# A minibinder against bacterial pantothenate synthetase

The binder covers a pocket in pantothenate synthetase and the surface around it. Hydrophobic and polar residues line the pocket, while its rim mixes aromatic side chains with several arginines.

Target sequence: MRIFKEIQSIQNWCKEQKVQGRKIGLVPTMGYLHEGHLELVREARKHCDIVVVSIFVNPTQFGVGEDFEVYPRDFQRDSSLLEREQVDAIFAPTAGEMYLPDFSSWVEVTGEITAKLCGASRPGHFRGVTTVCTKLFNICLPDLAFFGQKDAQQAMVLEKMVRDLNFPLQIIRVPIVREADGLAMSSRNVYLDAEDRKQALVLNQALEQAEKAIRDGERDAGRIKQLLQEIIGSSPRAEIDYAEIYDAYDLADIQQIDRKVLMALAVKFGKTRLIDNRLVEV

The starting binder has 64 residues, forming two helices and a C-terminal tail that reaches into the pocket: MTEEEKMLEGIEEDAEEKALDIKHDLRKREGDKYTEEDFEKIFNYWYNFFYESYKKGIFFFDNR

Modelled complex:
Amino acid sequence: MRIFKEIQSIQNWCKEQKVQGRKIGLVPTMGYLHEGHLELVREARKHCDIVVVSIFVNPTQFGVGEDFEVYPRDFQRDSSLLEREQVDAIFAPTAGEMYLPDFSSWVEVTGEITAKLCGASRPGHFRGVTTVCTKLFNICLPDLAFFGQKDAQQAMVLEKMVRDLNFPLQIIRVPIVREADGLAMSSRNVYLDAEDRKQALVLNQALEQAEKAIRDGERDAGRIKQLLQEIIGSSPRAEIDYAEIYDAYDLADIQQIDRKVLMALAVKFGKTRLIDNRLVEV
Amino acid sequence: MTEEEKMLEGIEEDAEEKALDIKHDLRKREGDKYTEEDFEKIFNYWYNFFYESYKKGIFFFDNR
Repeated sequence: MRIFKEIQSIQNWCKEQKVQGRKIGLVPTMGYLHEGHLELVREARKHCDIVVVSIFVNPTQFGVGEDFEVYPRDFQRDSSLLEREQVDAIFAPTAGEMYLPDFSSWVEVTGEITAKLCGASRPGHFRGVTTVCTKLFNICLPDLAFFGQKDAQQAMVLEKMVRDLNFPLQIIRVPIVREADGLAMSSRNVYLDAEDRKQALVLNQALEQAEKAIRDGERDAGRIKQLLQEIIGSSPRAEIDYAEIYDAYDLADIQQIDRKVLMALAVKFGKTRLIDNRLVEV
Repeated sequence: MTEEEKMLEGIEEDAEEKALDIKHDLRKREGDKYTEEDFEKIFNYWYNFFYESYKKGIFFFDNR
């Protein structure tokens, strides 16, 4: 496994791999890898000759009682996990390597796709995501780039960018990693007490029942939205932030389910906000 | 809320997610040596990281 910290070094290496006819898969991360990231890597390993993982590294020095340093152990830990997964290269740039002091170029996707759901509460966020991913794609030259479905809007925005700007690559969405009972895996799950943890299953259950209703012939998006709200509302501790059904391509409002749709949920249990989603194709 | 206030809430959420991932692993490795002060240090690091990145127009995202 190779470790690259400089843009030109990895870009030259990736060019060589492509000249040899090798298919490159890219998994962008911010490090501190968990099982969800490893699932992205495993999917990349199945489809690609070369697997590159980016880790956007800033030195993190955290004391644990006795000036315990976390950063060297976190990168060594991440490197060991990736080596066990047969990763070919890590790209671990600093912020200064990725962005010169006079950096002033951006890539932006506009419209409903960036304004709804998480985009409504994070102005300018998706411009940043598209910009950094454009840089990573130009650096690592992937044929496939892998993104988790849990952040569905992020993956959709990147798919739109790749298509609109004719990037010579494909975005691959990797299914949500779930607990054995169907709860979407999240670090926030540790905040759920035993009763909230039991009731939190309602998110995946609502998505399953709504998908079944669509498969059984329901085509009215308003009725599906109402069904999601009713099922989640049956859980006394659940507080709906949103339960929506949109066009899976651009998040446009729909009346009839005659195309691929995204059902997207955000639900609070106390102060803990859980998200989940499901794609349904008719 | 203002657009800046909404963005700061998002940064806080992202920093908390990262700090929780690290807390879970550190409790396994360090046991009772890990404290709430350690969590606050990790949270403040990631909050400042995301905040300074936002101010510079530099972006990072979690791939989940």

All structures and outcomes here come from computational prediction, not laboratory measurement. Each design adds substitutions to the parent sequence, meaning the best binder so far, and is compared with it.

## The tail and its flanking helices

Introducing D14Y, R29I and F60L sharply lowers predicted binding. In the parent, D14 and R29 form salt bridges with target R122 and D74, and F60 rests against target M30 and F56. The variant has no reliable pose, so the damage cannot be localized.

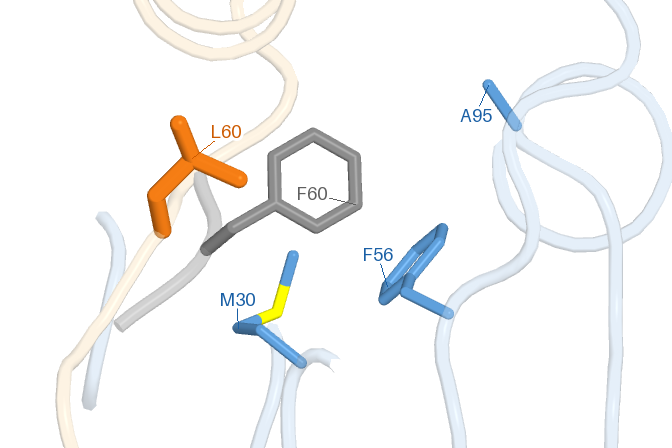
F60L beside target M30, F56 and A95, with the old side chain gray, the new one orange and target residues blue. Dashes in these pictures mark polar contacts in a single prediction; a bond that most other predictions lack is treated as absent in the text.

For the D14L, E17Q and F60Y variant, the prediction is a large loss relative to the parent. Two acids that pair with target R122 and R188 are neutralized, and the ring at 60 gains a hydroxyl. Either lost charge or crowding could explain it, but no dependable structure emerges.

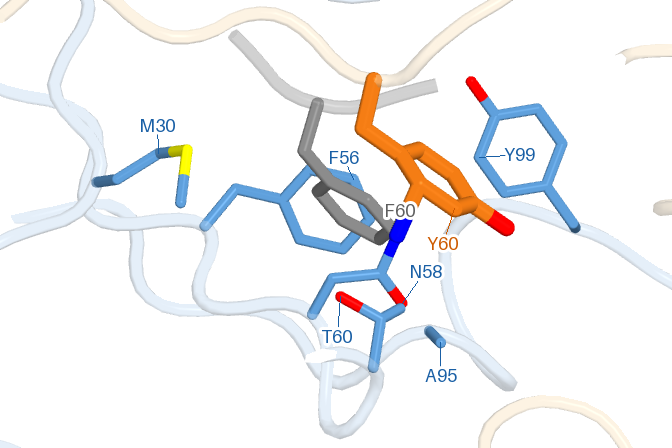
F60Y with target M30, F56, N58 and Y99.

With K41H, I58W and N63M, the binder is expected to be much looser. K41 only grazes the target, I58 lies against target Y99, and N63 hydrogen-bonds to the backbone of target P28, F146 and G148. Methionine cannot supply those bonds, a plausible reason the complex becomes uncertain.

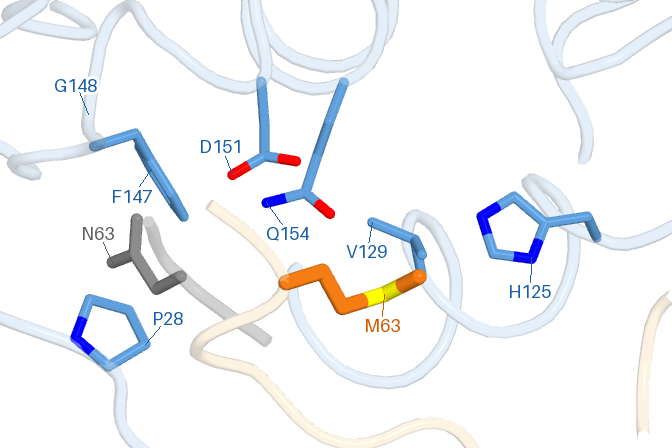
N63M among target P28, F147, G148 and Q154.

Introducing L26W, Y45T and D62L greatly weakens modelled binding. L26 makes little contact, Y45 covers target T60 and F62, and the backbone of D62 bonds to target Q154. Threonine offers far less packing surface than tyrosine, though without a credible pose this explanation is tentative.

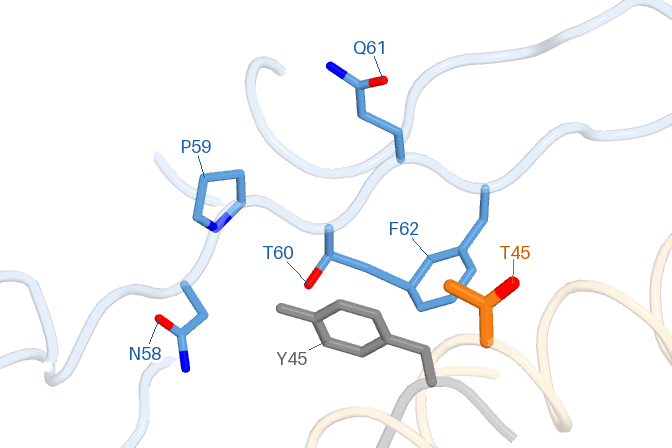
Y45T near target N58, T60 and F62, with the variant laid onto the earlier pose.

For E3D with D62P, the computed result is parity with the parent. Position 3 still touches target P123, while proline exchanges the bond to target Q154 for packing on P28 and F147. The acid at 62 appears dispensable.

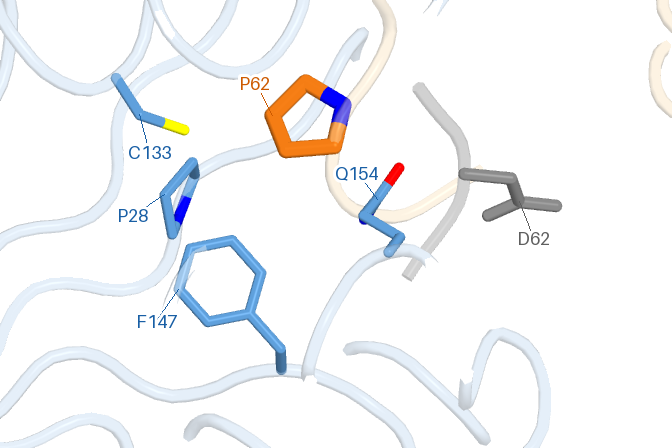
D62P near target P28, F147 and Q154, with the old binder laid onto the new pose.

The design carrying E13R, F59D and R64I is predicted to bind about as tightly as the parent. The pose shifts, and D59 replaces E13 as a salt-bridge partner of target R122. I64 leaves target K150 and D151 to pack on G36, H37 and L40. Gains and losses may cancel.

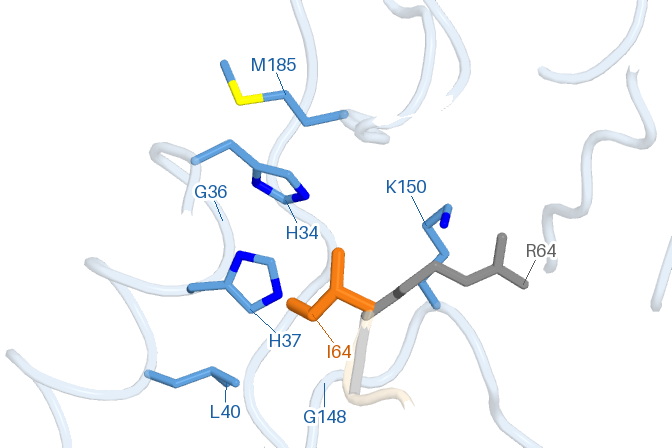
R64I with target G36, H37, L40 and K150.

Introducing D21S, D38G and K41R strongly reduces predicted binding and leaves the pose unresolved. Only D21 has a substantial contact in the parent, a hydrogen bond to target S187. Glycine might also destabilize the second helix.

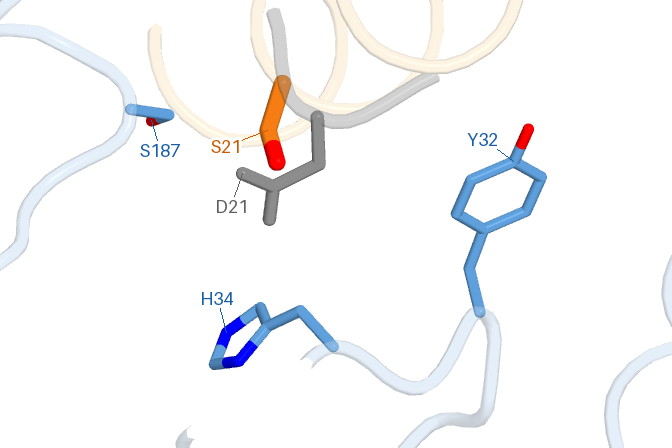
D21S near target Y32, H34 and S187, with the variant laid onto the earlier pose.

For E30M, W46Y and F60A, modelled binding falls far below the parent's. The design removes a salt bridge to target R73, alters a marginal contact at 46 and strips away the ring at 60. No convincing pose remains. Every replacement of F60 accompanies a collapse, suggesting that it matters, although it never changes alone.

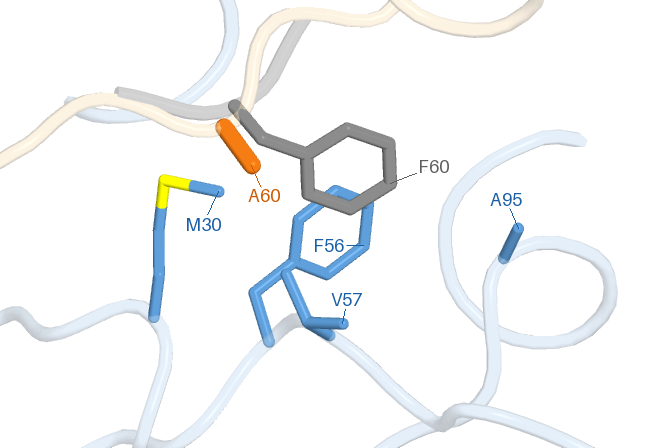
F60A beside target M30, F56, V57 and A95.

## The first helix and the pocket's rim

With E3D and E13N, the binder is expected to match the parent. D3 still meets target P123, and N13 keeps a backbone bond to target R188 but loses the salt bridge to R122. That bridge seems expendable, perhaps because binder D14 also pairs with R122. The starting sequence remains the parent.

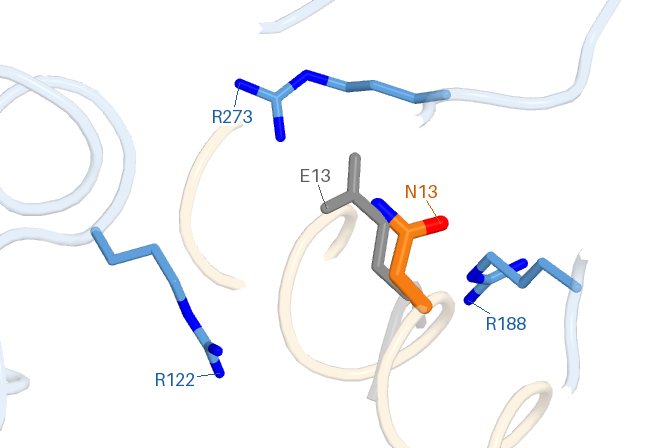
E13N with target R122, R188 and R273.

Introducing D25H, F59Y and R64Q raises predicted binding. In a shifted pose, H25 stays against target Y32 but loses the salt bridge to R77, and Y59 packs on target H125 and G128. Q64 makes backbone hydrogen bonds with target H34 and H37. Removing arginine may relieve repulsion from target K150, though the design with R64I also removes it without a net gain. All three substitutions are carried forward.

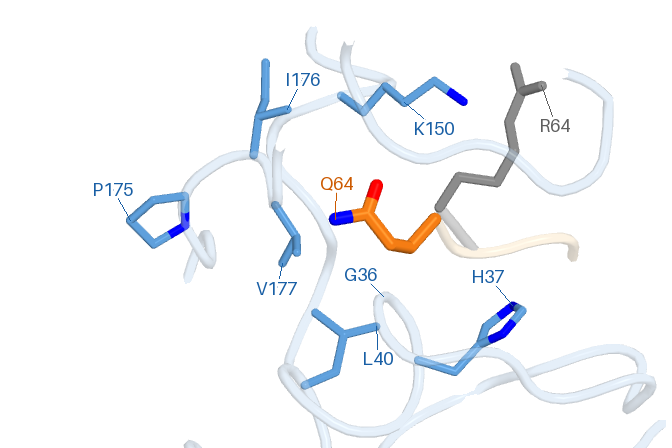
R64Q near target G36, H37, L40 and K150.

For R29Y, N44D and W46F, the prediction is a gain over the new parent. Y29 packs on target R77, where arginine placed like charges together, at the price of a salt bridge to target D74. F46 settles on target P59 instead of V57, F62 and Y71, while position 44 stays clear of the target. Either ring may fit better, and the set is kept.

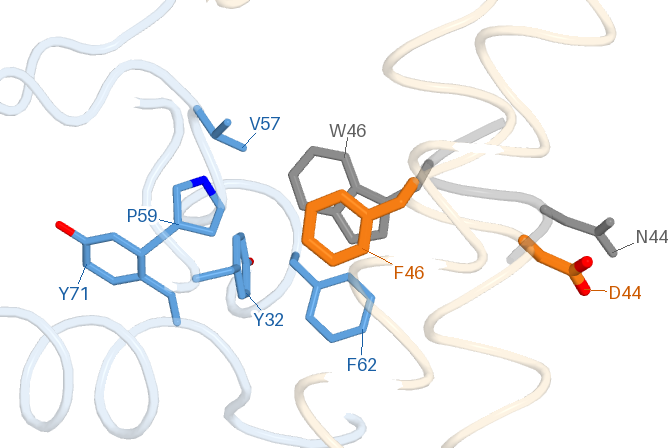
W46F and N44D, with target V57, P59, F62 and Y71.

The design with E30H and S53A is modelled as a tighter binder. H30 trades a salt bridge with target R73 for packing along R73, D74 and R77, plus a hydrogen bond to D74. A flat, polar ring plausibly suits this mixed-charge patch. A53 has no steady contact but could stabilize its helix. Both join the parent sequence.

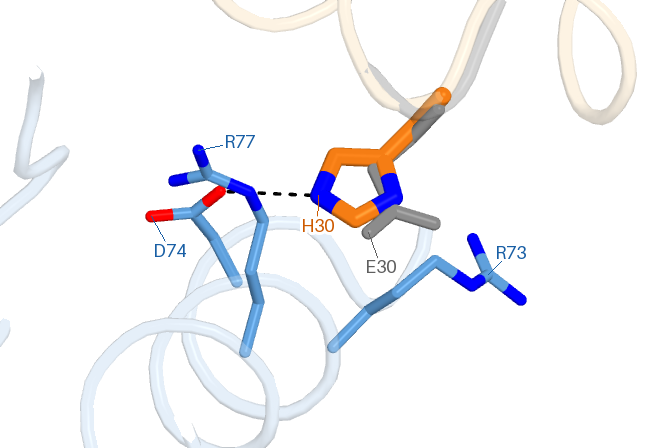
E30H against target R73, D74 and R77.

## The pocket walls and the second helix

Introducing Y29R, I58N and Y59L sharply lowers computed binding. R29 gains salt bridges to target D74 and D78 but again crowds the positive R77. N58 still touches target Y99, whereas L59 loses tyrosine's current contacts with target V132 and Q154. The new bridges apparently do not compensate.

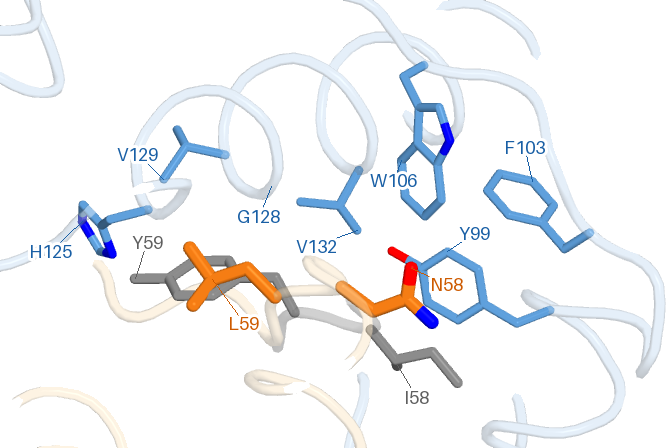
Y59L and I58N, with target Y99, H125, V129 and V132.

For E3D, F49W and F61W, the predicted result is a large loss. Position 3 is now off the interface. W49 loses contact with target F62, and W61 loses both packing on target L158 and a backbone bond to M30. Tryptophan may be too bulky for these sites.

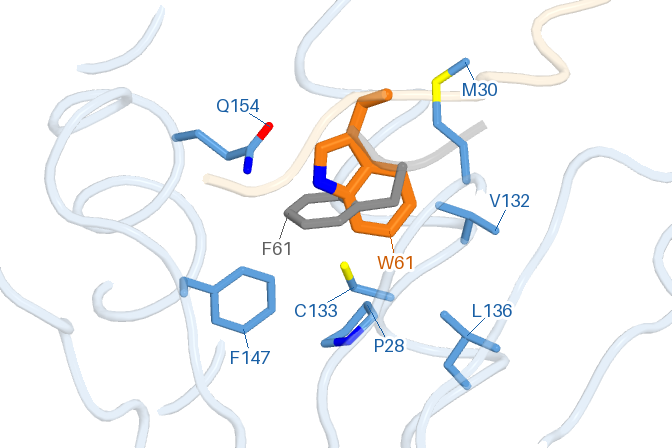
F61W among target P28, M30, V132, C133 and F147.

With F50N and Y59R, the binder is expected to be looser than the parent. N50 abandons target M30 and V57. R59 keeps target H125 and G128 but loses V129, V132 and Q154. Both substitutions give up hydrophobic packing, the likely cost.

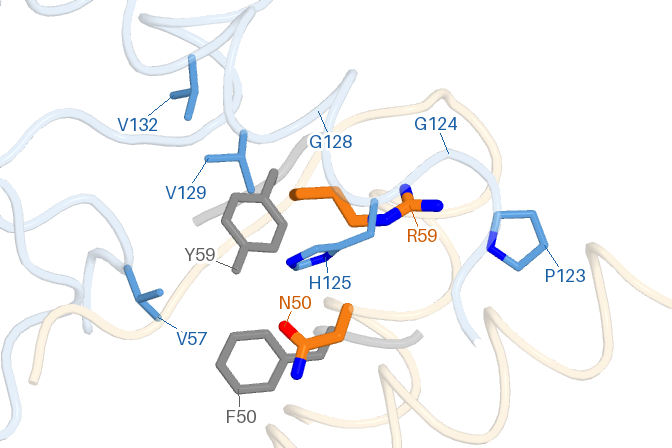
Y59R and F50N, with target V57, H125, V129 and V132.

Introducing H25F, Y34E and N63Q lowers predicted binding. F25 cannot make histidine's hydrogen bonds to target Y32 and D74. E34 gains a salt bridge to target R73 but loses its hold on F68. Q63 preserves the hydrogen bonds of asparagine but loses contact with target L40. Any of these could contribute.

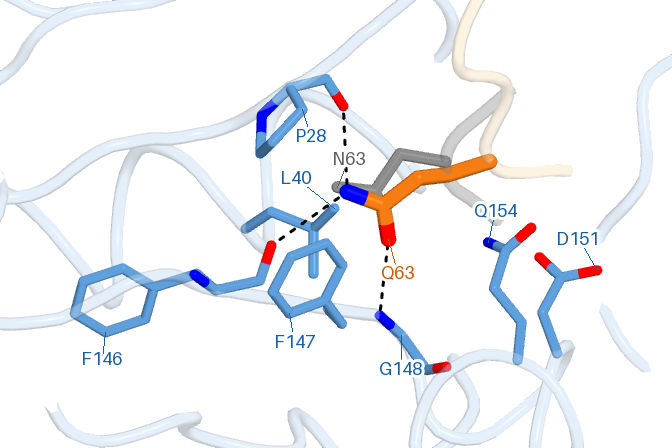
N63Q among target P28, L40, F146 and G148.

For F39L, Y45F and Y54L, the modelled result is a gain over the parent. Positions 39 and 54 have no steady target contact before or after, and F45 keeps target P59 while losing G63 and D67. These contacts do not explain the improvement. All three substitutions are kept.

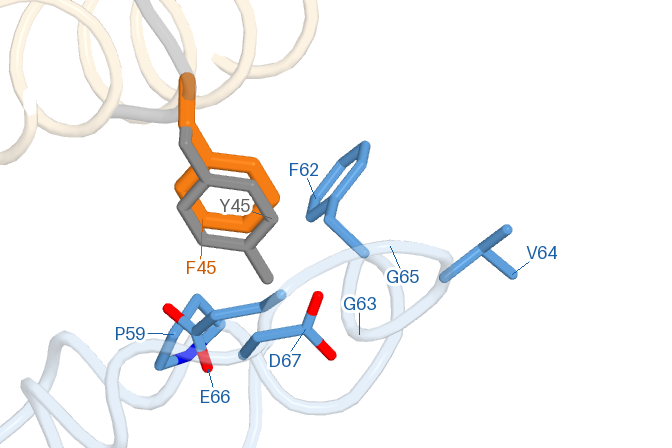
Y45F beside target P59, F62, G63 and D67.

## The whole interface

This last design is the best overall, with a confidently modelled interface and far stronger predicted binding than the start: MTEEEKMLEGIEEDAEEKALDIKHHLRKYHGDKYTEEDLEKIFDFFYNFFYEALKKGIYFFDNQ

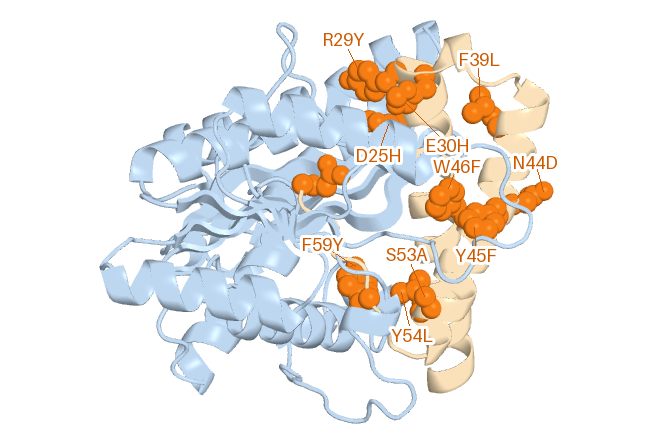
The final complex, with the target pale blue, the binder pale orange and side chains that differ from the start as orange spheres.

The predictions favor an aromatic tail filling the pocket: binder Y59 against target H125 and V132, F60 against F56 and V57, and F61 among P28, C133, F147 and L158. They also favor asparagine at 63 to bond with the target's backbone, and neutral glutamine at 64 beside target K150.

On the rim, the preferred binder has polar rings at 25, 29, 30 and 34, facing target Y32, F68, R73, D74 and R77. Phenylalanines at 45, 46, 49 and 50 cover the patch around target V57 and P59, while binder E17 and D21 pair with target R188. Binder positions 3, 13 and 62 tolerate some change.

Because substitutions come in groups, each preference is an inference. The predictions argue against replacing binder F60 or N63, enlarging F49 and F61, removing the rings at 45, 50 and 59, or putting a positive charge beside target R77.